The starting design is a helical minibinder of 83 residues, set against a Crp/Fnr family transcriptional regulator from Ilyobacter, or possibly one domain of it.

Target sequence: MIDKKVLDRIFEILPKTSLFGGISEEEIEYFAMLMEEVRYKEGDVIFSEGEPPGDSYLILDGKVDFLMLGEKLGTVKDGKLFGVVAPLGIQKQLSTAIAKTDITLAVIPKMALLKISEERQELFGKIMFNIARDLARNLILVKKILMEHMEWCKID

Starting design: GKEDAEKLLDYLLENVDKFTIEESYDTLVKIVEESIDIPKVIDRVIDYLLGEAEKRGDPKYAGSAAIALAQLYDVVLLHIKNH

Structure prediction before any mutation:
């Protein structure tokens, strides 16, 4: 049975997210059936640097900060997907995710993508392309951080 | 150096049909890891993998490309963390 609360929130954020690009309303409903809603208070830790791979998250409302070695990497807001790198790369979390505001998240269980890959291959391809585009954008941002760090070191 | 990394990338991309998808993508990730200070190499690999992911009629390409991009993200972030 579809959780109408999660589904309604997903439709409200469609203009803000790339996750559902090219995906039909029926496909969104199917994908949403595999999700759960969770809430965090400002300051709550969602996951910590060094933790094993876990679930992925779509921000339905609010903002999340990412920290590495105590330094802020960036902030993301409603419509953004996070926590996808560790499950895909089968590696530990490299950053800490902290609620910057009170937040509402759609939880995408680690096994949900596997289930879709087995049951709905065309939908899986669409989701993975959308994730690839999001990862590419994130990679461009961290590349900029790396290049700035290297330019600072070259000055010395 | 930089010229060597770009030449290696050129060779791989010109000869992709000689490798499996997995072999090709693993090699792309290693080229970036060994040439981390060359932003043009990173950009070219990103563009290539996005093109591979656009083959949406075959979910294997989109899935494998997303995994390679996640691995690249980890490579860059680990480099920042270790420095």
């Amino acid at each position: 049975m579809i959780d109408k609360k999660v589904l309604d929130r997903i439709f409200e954020i469609l203009p803000k997210t790339s996750l559902f690009g090219g995906i039909s309303e029926e496909e969104i409903e199917y994908f949403a059936m595999l999700m759960e809603e969770v809430r965090y208070k400002e300051g709550d830790v969602i996951f910590s640097e060094g933790e094993p791979p876990g679930d992925s998250y779509l921000i339905l409302d609010g903002k999340v900060d990412f920290l590495m070695l105590g330094e802020k990497l960036g902030t993301v807001k409603d419509g953004k997907l996070f926590g996808v790198v560790a499950p895909l790369g089968i590696q530990k979390q490299l950053s800490t995710a902290i609620a910057k505001t009170d937040i509402t998240l759609a939880v995408i269980p680690k096994m949900a993508l596997l289930k879709i890959s087995e049951e709905r291959q065309e939908l899986f391809g669409k989701i993975m392309f959308n994730i690839a585009r999001d990862l590419a954008r994130n990679l461009i941002l961290v590349k900029k951080i790396l290049m700035e760090h290297m330019e600072w070191c070259k000055i010395d | 150096g930089k010229e060597d990394a770009e030449k290696l990338l050129d060779y791989l991309l010109e000869n992709v049909d000689k490798f499996t998808i997995e072999e090709s993508y693993d090699t792309l990730v290693k080229i970036v890891e060994e040439s981390i200070d060359i932003p043009k190499v990173i950009d070219r690999v990103i563009d290539y993998l996005l093109g591979e992911a656009e083959k949406r009629g075959d979910p294997k390409y989109a899935g494998s490309a997303a995994i390679a991009l996640a691995q690249l993200y980890d490579v860059v972030l680990l480099h920042i963390k270790n420095h």

The binder lays its third and fourth helices along a largely hydrophobic helical stretch of the target, from Gln121 to Met150. Its fourth helix also reaches a neighboring target patch that includes Val85, Leu88, Gln91 and Leu94. Salt bridges join binder Asp43 to target Lys143 and binder Lys81 to target Glu49.

All the structures and binding effects described here come from computer prediction, not from experiments. Each mutant is compared with the parent, the best design so far, and mutations always refer to the binder.

The first mutant, p.Leu50Val, shortens a third-helix leucine that rests on target Ala132, Arg133 and Ala136. Predicted binding is about the same, and the parent stays. Valine only grazes target Phe129, Arg133 and Ala136, which suggests that close packing here adds little.

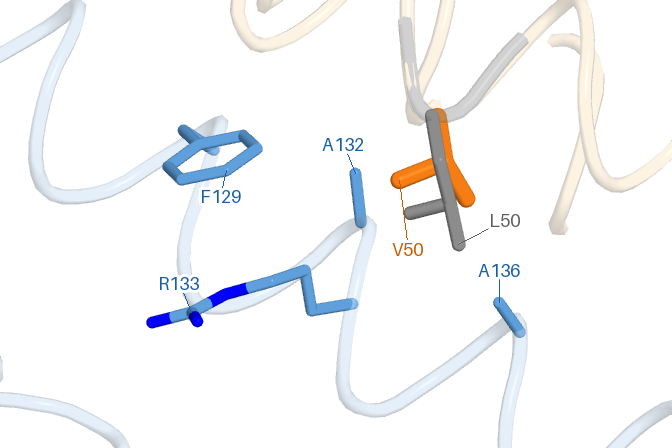
The p.Leu50Val site with target Phe129, Ala132, Arg133 and Ala136, showing the old side chain in gray, the new one in orange and target residues in blue. Only one of the repeated predictions is pictured each time, with dashes for its possible hydrogen bonds; only those that persist from model to model count as bonds in the text.

In p.Ala70Ile, a branched side chain replaces a small fourth-helix residue lying against target Val85 and Leu88. This mutant scores far below the parent and is dropped. Isoleucine meets target Val84 and Leu135 instead, while binder Leu77 and Ile80 lose their respective contacts with target Met68 and Ile145. The space probably suits a methyl group, and anything this large may shift the helix.

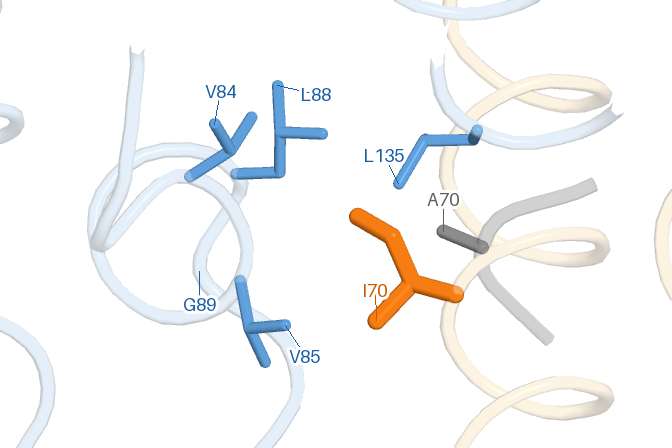
The p.Ala70Ile site with target Val84, Val85, Leu88, Gly89 and Leu135.

The mutation p.Ile46Phe puts an aromatic ring on the third helix, where isoleucine touches target Leu139. Predicted binding is much weaker, so Ile46 stays. Phenylalanine still reaches Leu139, but binder Leu72 and Val76 lose hold of it as Tyr73 moves into contact. The ring seems to disrupt a group of side chains already fitted around that leucine.

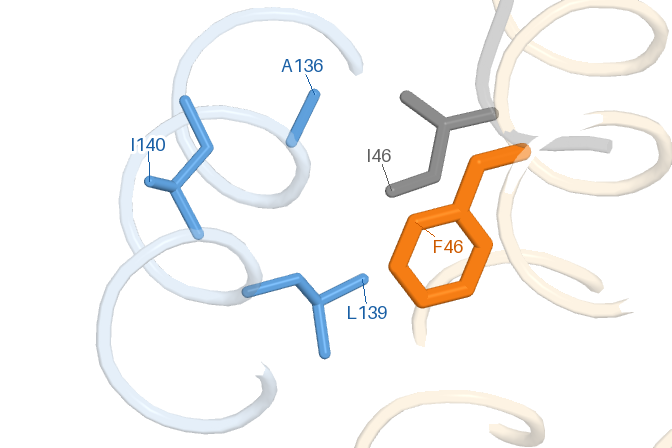
The p.Ile46Phe site with target Ala136, Leu139 and Ile140.

Next, p.Leu50Ile + p.Arg56Leu alters the leucine on target Ala132, Arg133 and Ala136, along with an arginine that just brushes target Gly125. The pair scores level with the parent and is not kept. Ile50 retains the leucine's partners, and Leu56 settles on target Phe129. Position 50 again appears tolerant of aliphatic substitutes, and the added hydrophobic contact brings no evident gain.

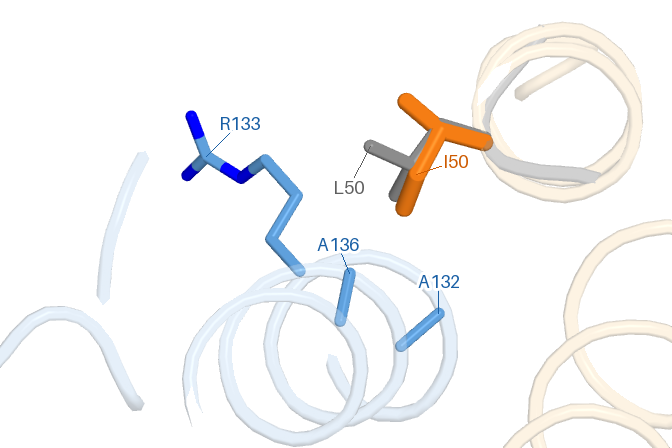
The p.Leu50Ile site with target Ala132, Arg133 and Ala136.

With p.Lys81Arg, the change falls on the fourth-helix lysine that pairs with target Glu49 and lies against target Met68 and Leu69. Predicted binding hardly moves, leaving the parent in place. Arginine makes the same salt bridge and packing contacts, presumably because both side chains offer a positive charge on a long stem.

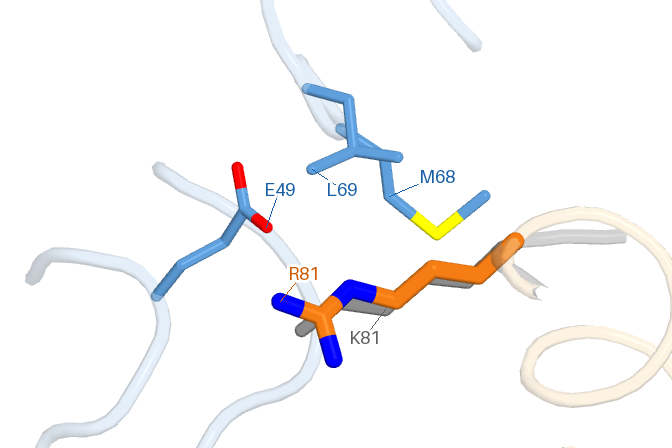
The p.Lys81Arg site with target Glu49, Met68 and Leu69.

The mutant p.Tyr25Phe + p.Asp74Asn combines a second-helix tyrosine that has no stable target contact with a fourth-helix aspartate touching target Gln91 and Leu94. It scores above the parent and replaces it. Phe25 has no stable contact either, and Asn74 keeps the aspartate's partners. Elsewhere, binder Ile38 and Pro39 take over target Leu146 from Ile36, and binder Asp37 leaves target Met150. Removing a charge beside Leu94 may make that surface easier to bury, but this mutant cannot separate the effects of its two mutations.

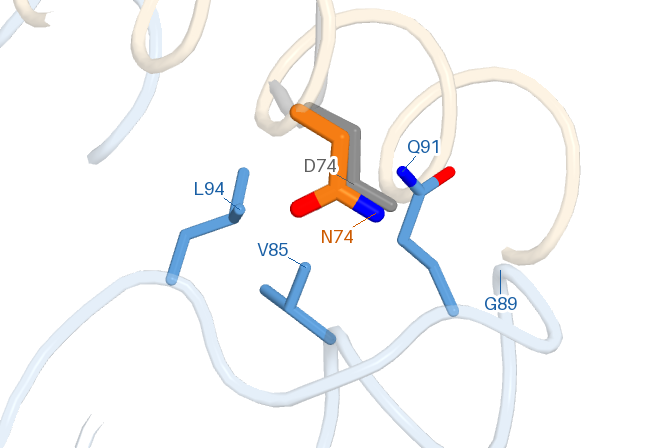
The p.Asp74Asn site with target Val85, Gly89, Gln91 and Leu94.

On the new parent, p.Ile67Thr makes a fourth-helix residue smaller and more polar where it only skims target Leu88. Predicted binding is essentially unchanged, and Ile67 is retained. Threonine skims Leu88 too, so there was probably little packing to lose.

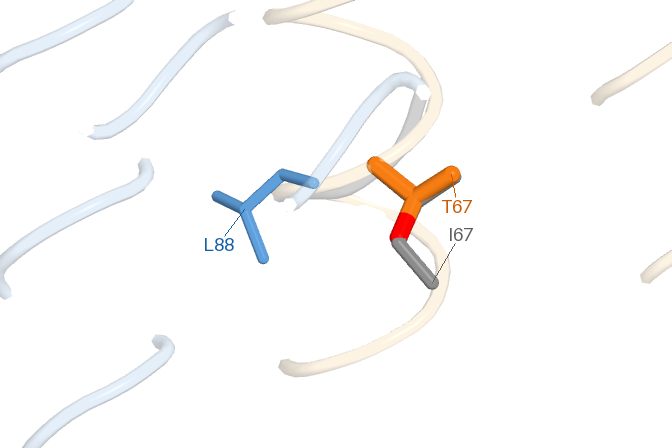
The p.Ile67Thr site with target Leu88.

The mutation p.Leu69Trp enlarges a fourth-helix leucine seated on target Ala132 and Leu135. The result scores far below the parent and is discarded. The prediction no longer places the binder reliably, so new contacts cannot be read. A plausible cause is that the large indole ring cannot fit where the helices meet.

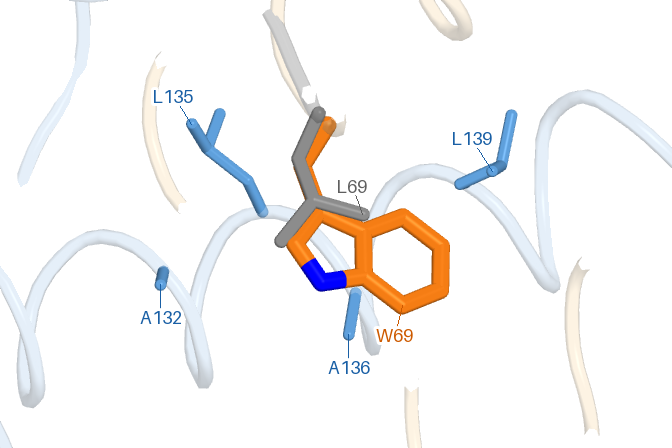
The p.Leu69Trp site with target Ala132, Leu135, Ala136 and Leu139.

Near the start of the third helix, p.Pro39Trp replaces a proline touching target Lys143, Leu146, Met147 and Met150. Binding is predicted to be much as before, and the mutation is not adopted. Tryptophan keeps these partners except Met147. Binder Ile21 and Phe25 gain contacts with target Ile90 and Gln91, respectively, while Leu50, Ala62 and Val76 lose some of theirs. This end of the interface seems able to absorb bulk without benefiting from it.

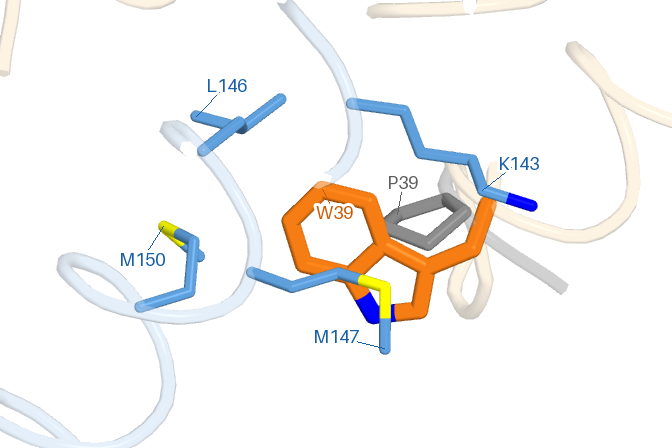
The p.Pro39Trp site with target Lys143, Leu146, Met147 and Met150.

In p.Leu77Ala, the fourth helix gives up a leucine that bridges target Met68, Leu94 and Val142. Predicted binding is weaker, and the parent stands. Alanine makes only glancing contact with those residues, and binder Ile38 and Pro39 slip off target Leu146. Binder Tyr73 now reaches Leu94, but apparently cannot make up for the hydrophobic filling that leucine supplied.

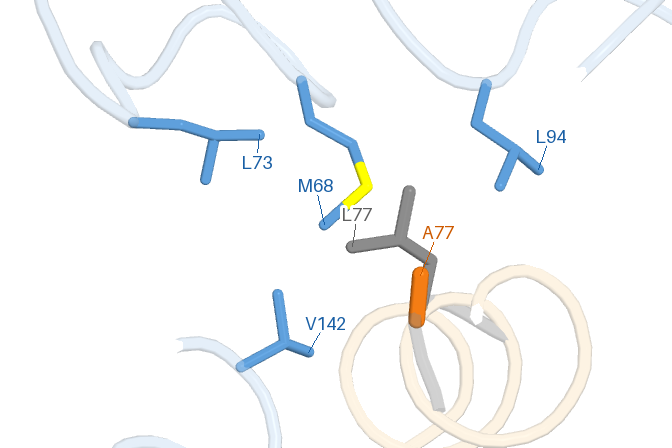
The p.Leu77Ala site with target Met68, Leu73, Leu94 and Val142.

The mutant p.Asp43Trp + p.Glu54Trp replaces two acidic residues of the third helix, one forming the salt bridge to target Lys143 and the other resting on target Phe129. It falls far below the parent and is set aside. No dependable bound arrangement emerges. The lost charge pairing, the added bulk or both could be responsible, and neither mutation can be blamed alone.

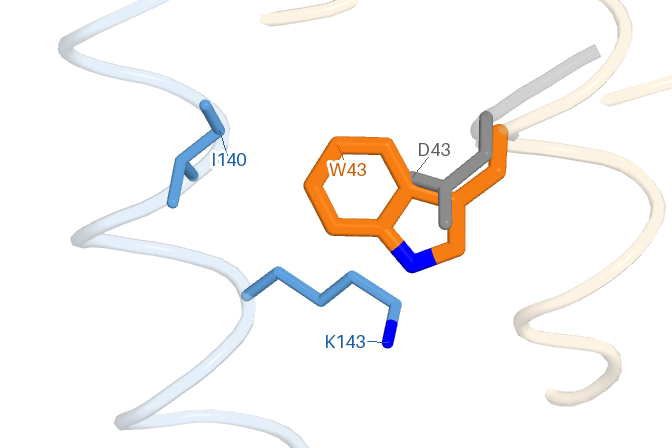
The p.Asp43Trp site with target Ile140 and Lys143.

At the binder's C terminus, p.His83Asn changes a histidine that touches target His149 and Cys153. The mutant scores on a par with the parent, which is kept. Asparagine holds no lasting contact, suggesting that this terminal interaction contributes little.

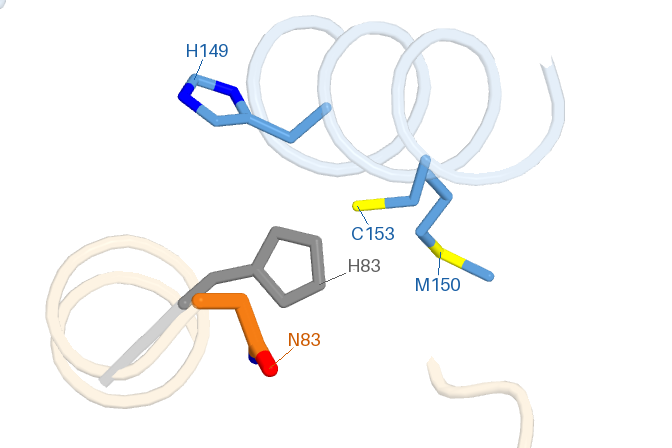
The p.His83Asn site with target His149, Met150 and Cys153.

The mutation p.Leu69Ala shrinks the binder leucine on target Ala132 and Leu135. Predicted binding is far weaker, so leucine remains. Alanine merely brushes target Leu139, and contacts vanish along the interface: binder Leu50 with target Ala132, binder Ala62 with target Gly125, and binder Tyr73 with target Val85. Since tryptophan also fares badly, this site probably needs a close match in size, with alanine leaving a gap and tryptophan overfilling it.

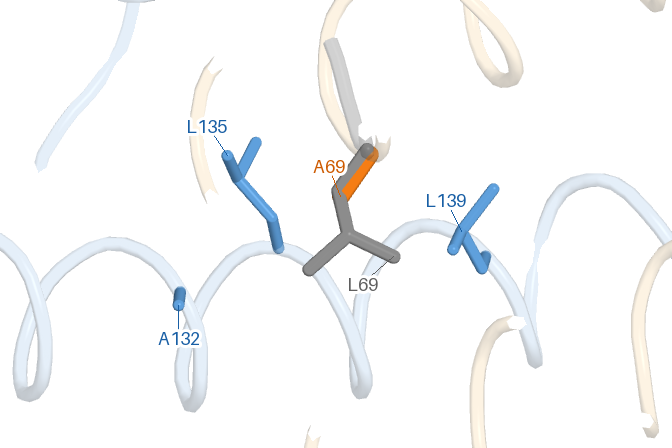
The p.Leu69Ala site with target Ala132, Leu135 and Leu139.

With p.Asn74Tyr, an aromatic side chain takes the place of the asparagine against target Gln91 and Leu94. Predicted binding is stronger, and this mutant becomes the parent. Tyrosine keeps both partners and extends to target Val85. Binder Ile67 now packs against target Leu88 and binder Leu69 against target Leu139, although Leu50 and Val76 give up some contacts. The ring likely covers nonpolar surface that the shorter aspartate and asparagine could not, while its hydroxyl suits a partly polar setting.

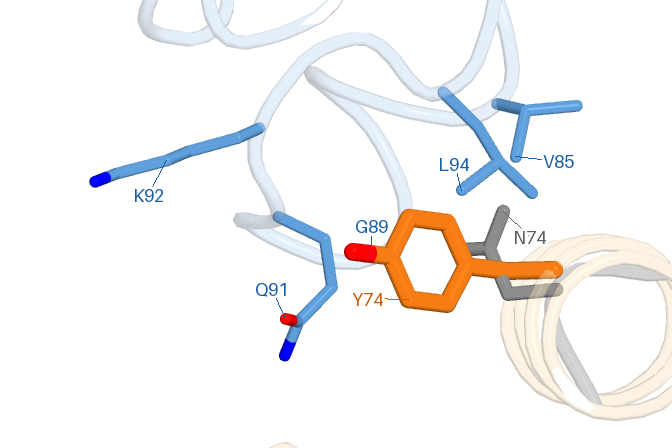
The p.Asn74Tyr site with target Val85, Gly89, Gln91, Lys92 and Leu94.

Next, p.Glu54Asp + p.Leu78Ile shortens the glutamate on target Phe129 and reshapes a fourth-helix leucine that has no consistent target contact in this parent. The pair scores about even with the parent and is not carried forward. Asp54 still touches Phe129 and Ile78 reaches target Leu94, while binder Val76 loses target Val142. These conservative changes may simply trade one small contact for another.

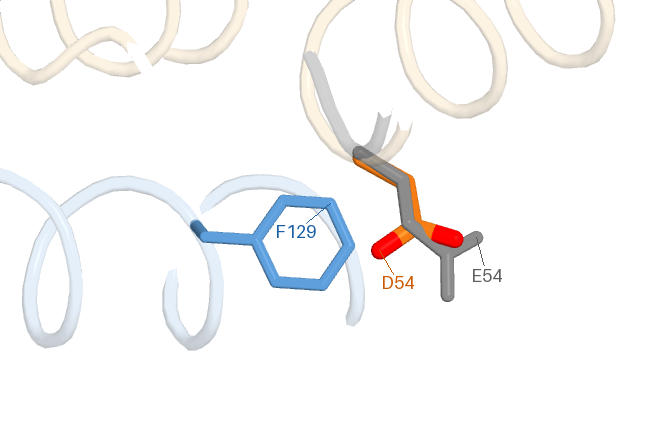
The p.Glu54Asp site with target Phe129.

The mutant p.Phe25Leu + p.Ile36Val alters the phenylalanine, which now rests on target Gln91, and a loop isoleucine with no persistent target contact. Predicted binding is comparable, so the parent is unchanged. Leu25 also rests on Gln91, and Val36 makes no stable contact. An aromatic ring does not appear necessary at position 25.

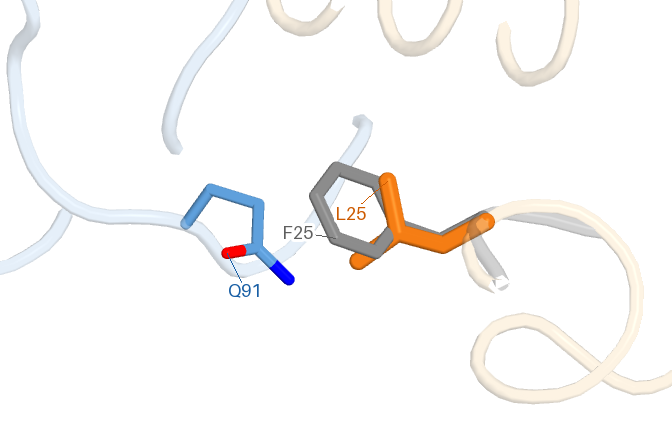
The p.Phe25Leu site with target Gln91.

In p.Phe25Tyr + p.Pro39Ala, the residue on target Gln91 reverts to tyrosine, and alanine replaces the proline on target Lys143, Leu146, Met147 and Met150. This mutant roughly ties with the parent and is not kept. Tyr25 still meets Gln91, while Ala39 retains only Lys143 and Met147. Both positions look permissive. That hints that position 74 drove the earlier gain from p.Tyr25Phe + p.Asp74Asn, although the background differs and a second mutation is present here.

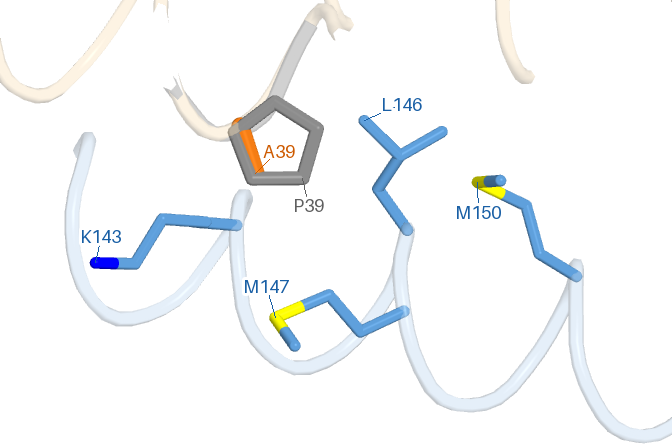
The p.Pro39Ala site with target Lys143, Leu146, Met147 and Met150.

The best design overall is therefore the starting sequence with p.Tyr25Phe + p.Asp74Tyr, the latter reached by way of asparagine. It scores far above the starting design, and its interface is predicted with confidence.

Final design: GKEDAEKLLDYLLENVDKFTIEESFDTLVKIVEESIDIPKVIDRVIDYLLGEAEKRGDPKYAGSAAIALAQLYYVVLLHIKNH

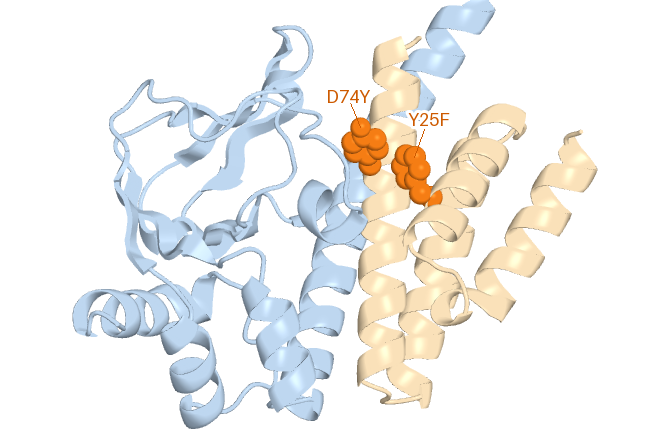
The whole final complex, with the target in pale blue, the binder in pale orange and the side chains that differ from the start as orange spheres.

Against this target, the predictions favor a closely fitted hydrophobic core carried by the binder's third and fourth helices. They favor leucine at binder position 69 against target Ala132, Leu135 and Leu139, a small alanine at 70 against target Val85 and Leu88, and isoleucine over phenylalanine at 46 beside target Leu139. Binder position 77 does better with leucine than alanine against target Leu94 and Val142. The clearest opportunity is binder position 74, where tyrosine spans target Val85, Gln91 and Leu94 and is the best of the side chains tried.

Around that core, the best model keeps an acidic residue at binder position 43 for target Lys143 and a basic one at 81 for target Glu49, though neither salt bridge is removed in isolation. Binder positions 25, 39, 50, 67 and 83 accept the substitutions tried with little predicted effect. The changes to avoid are added bulk at 46, 69 or 70, trimming 69 or 77 to alanine, and placing tryptophans at 43 and 54 together.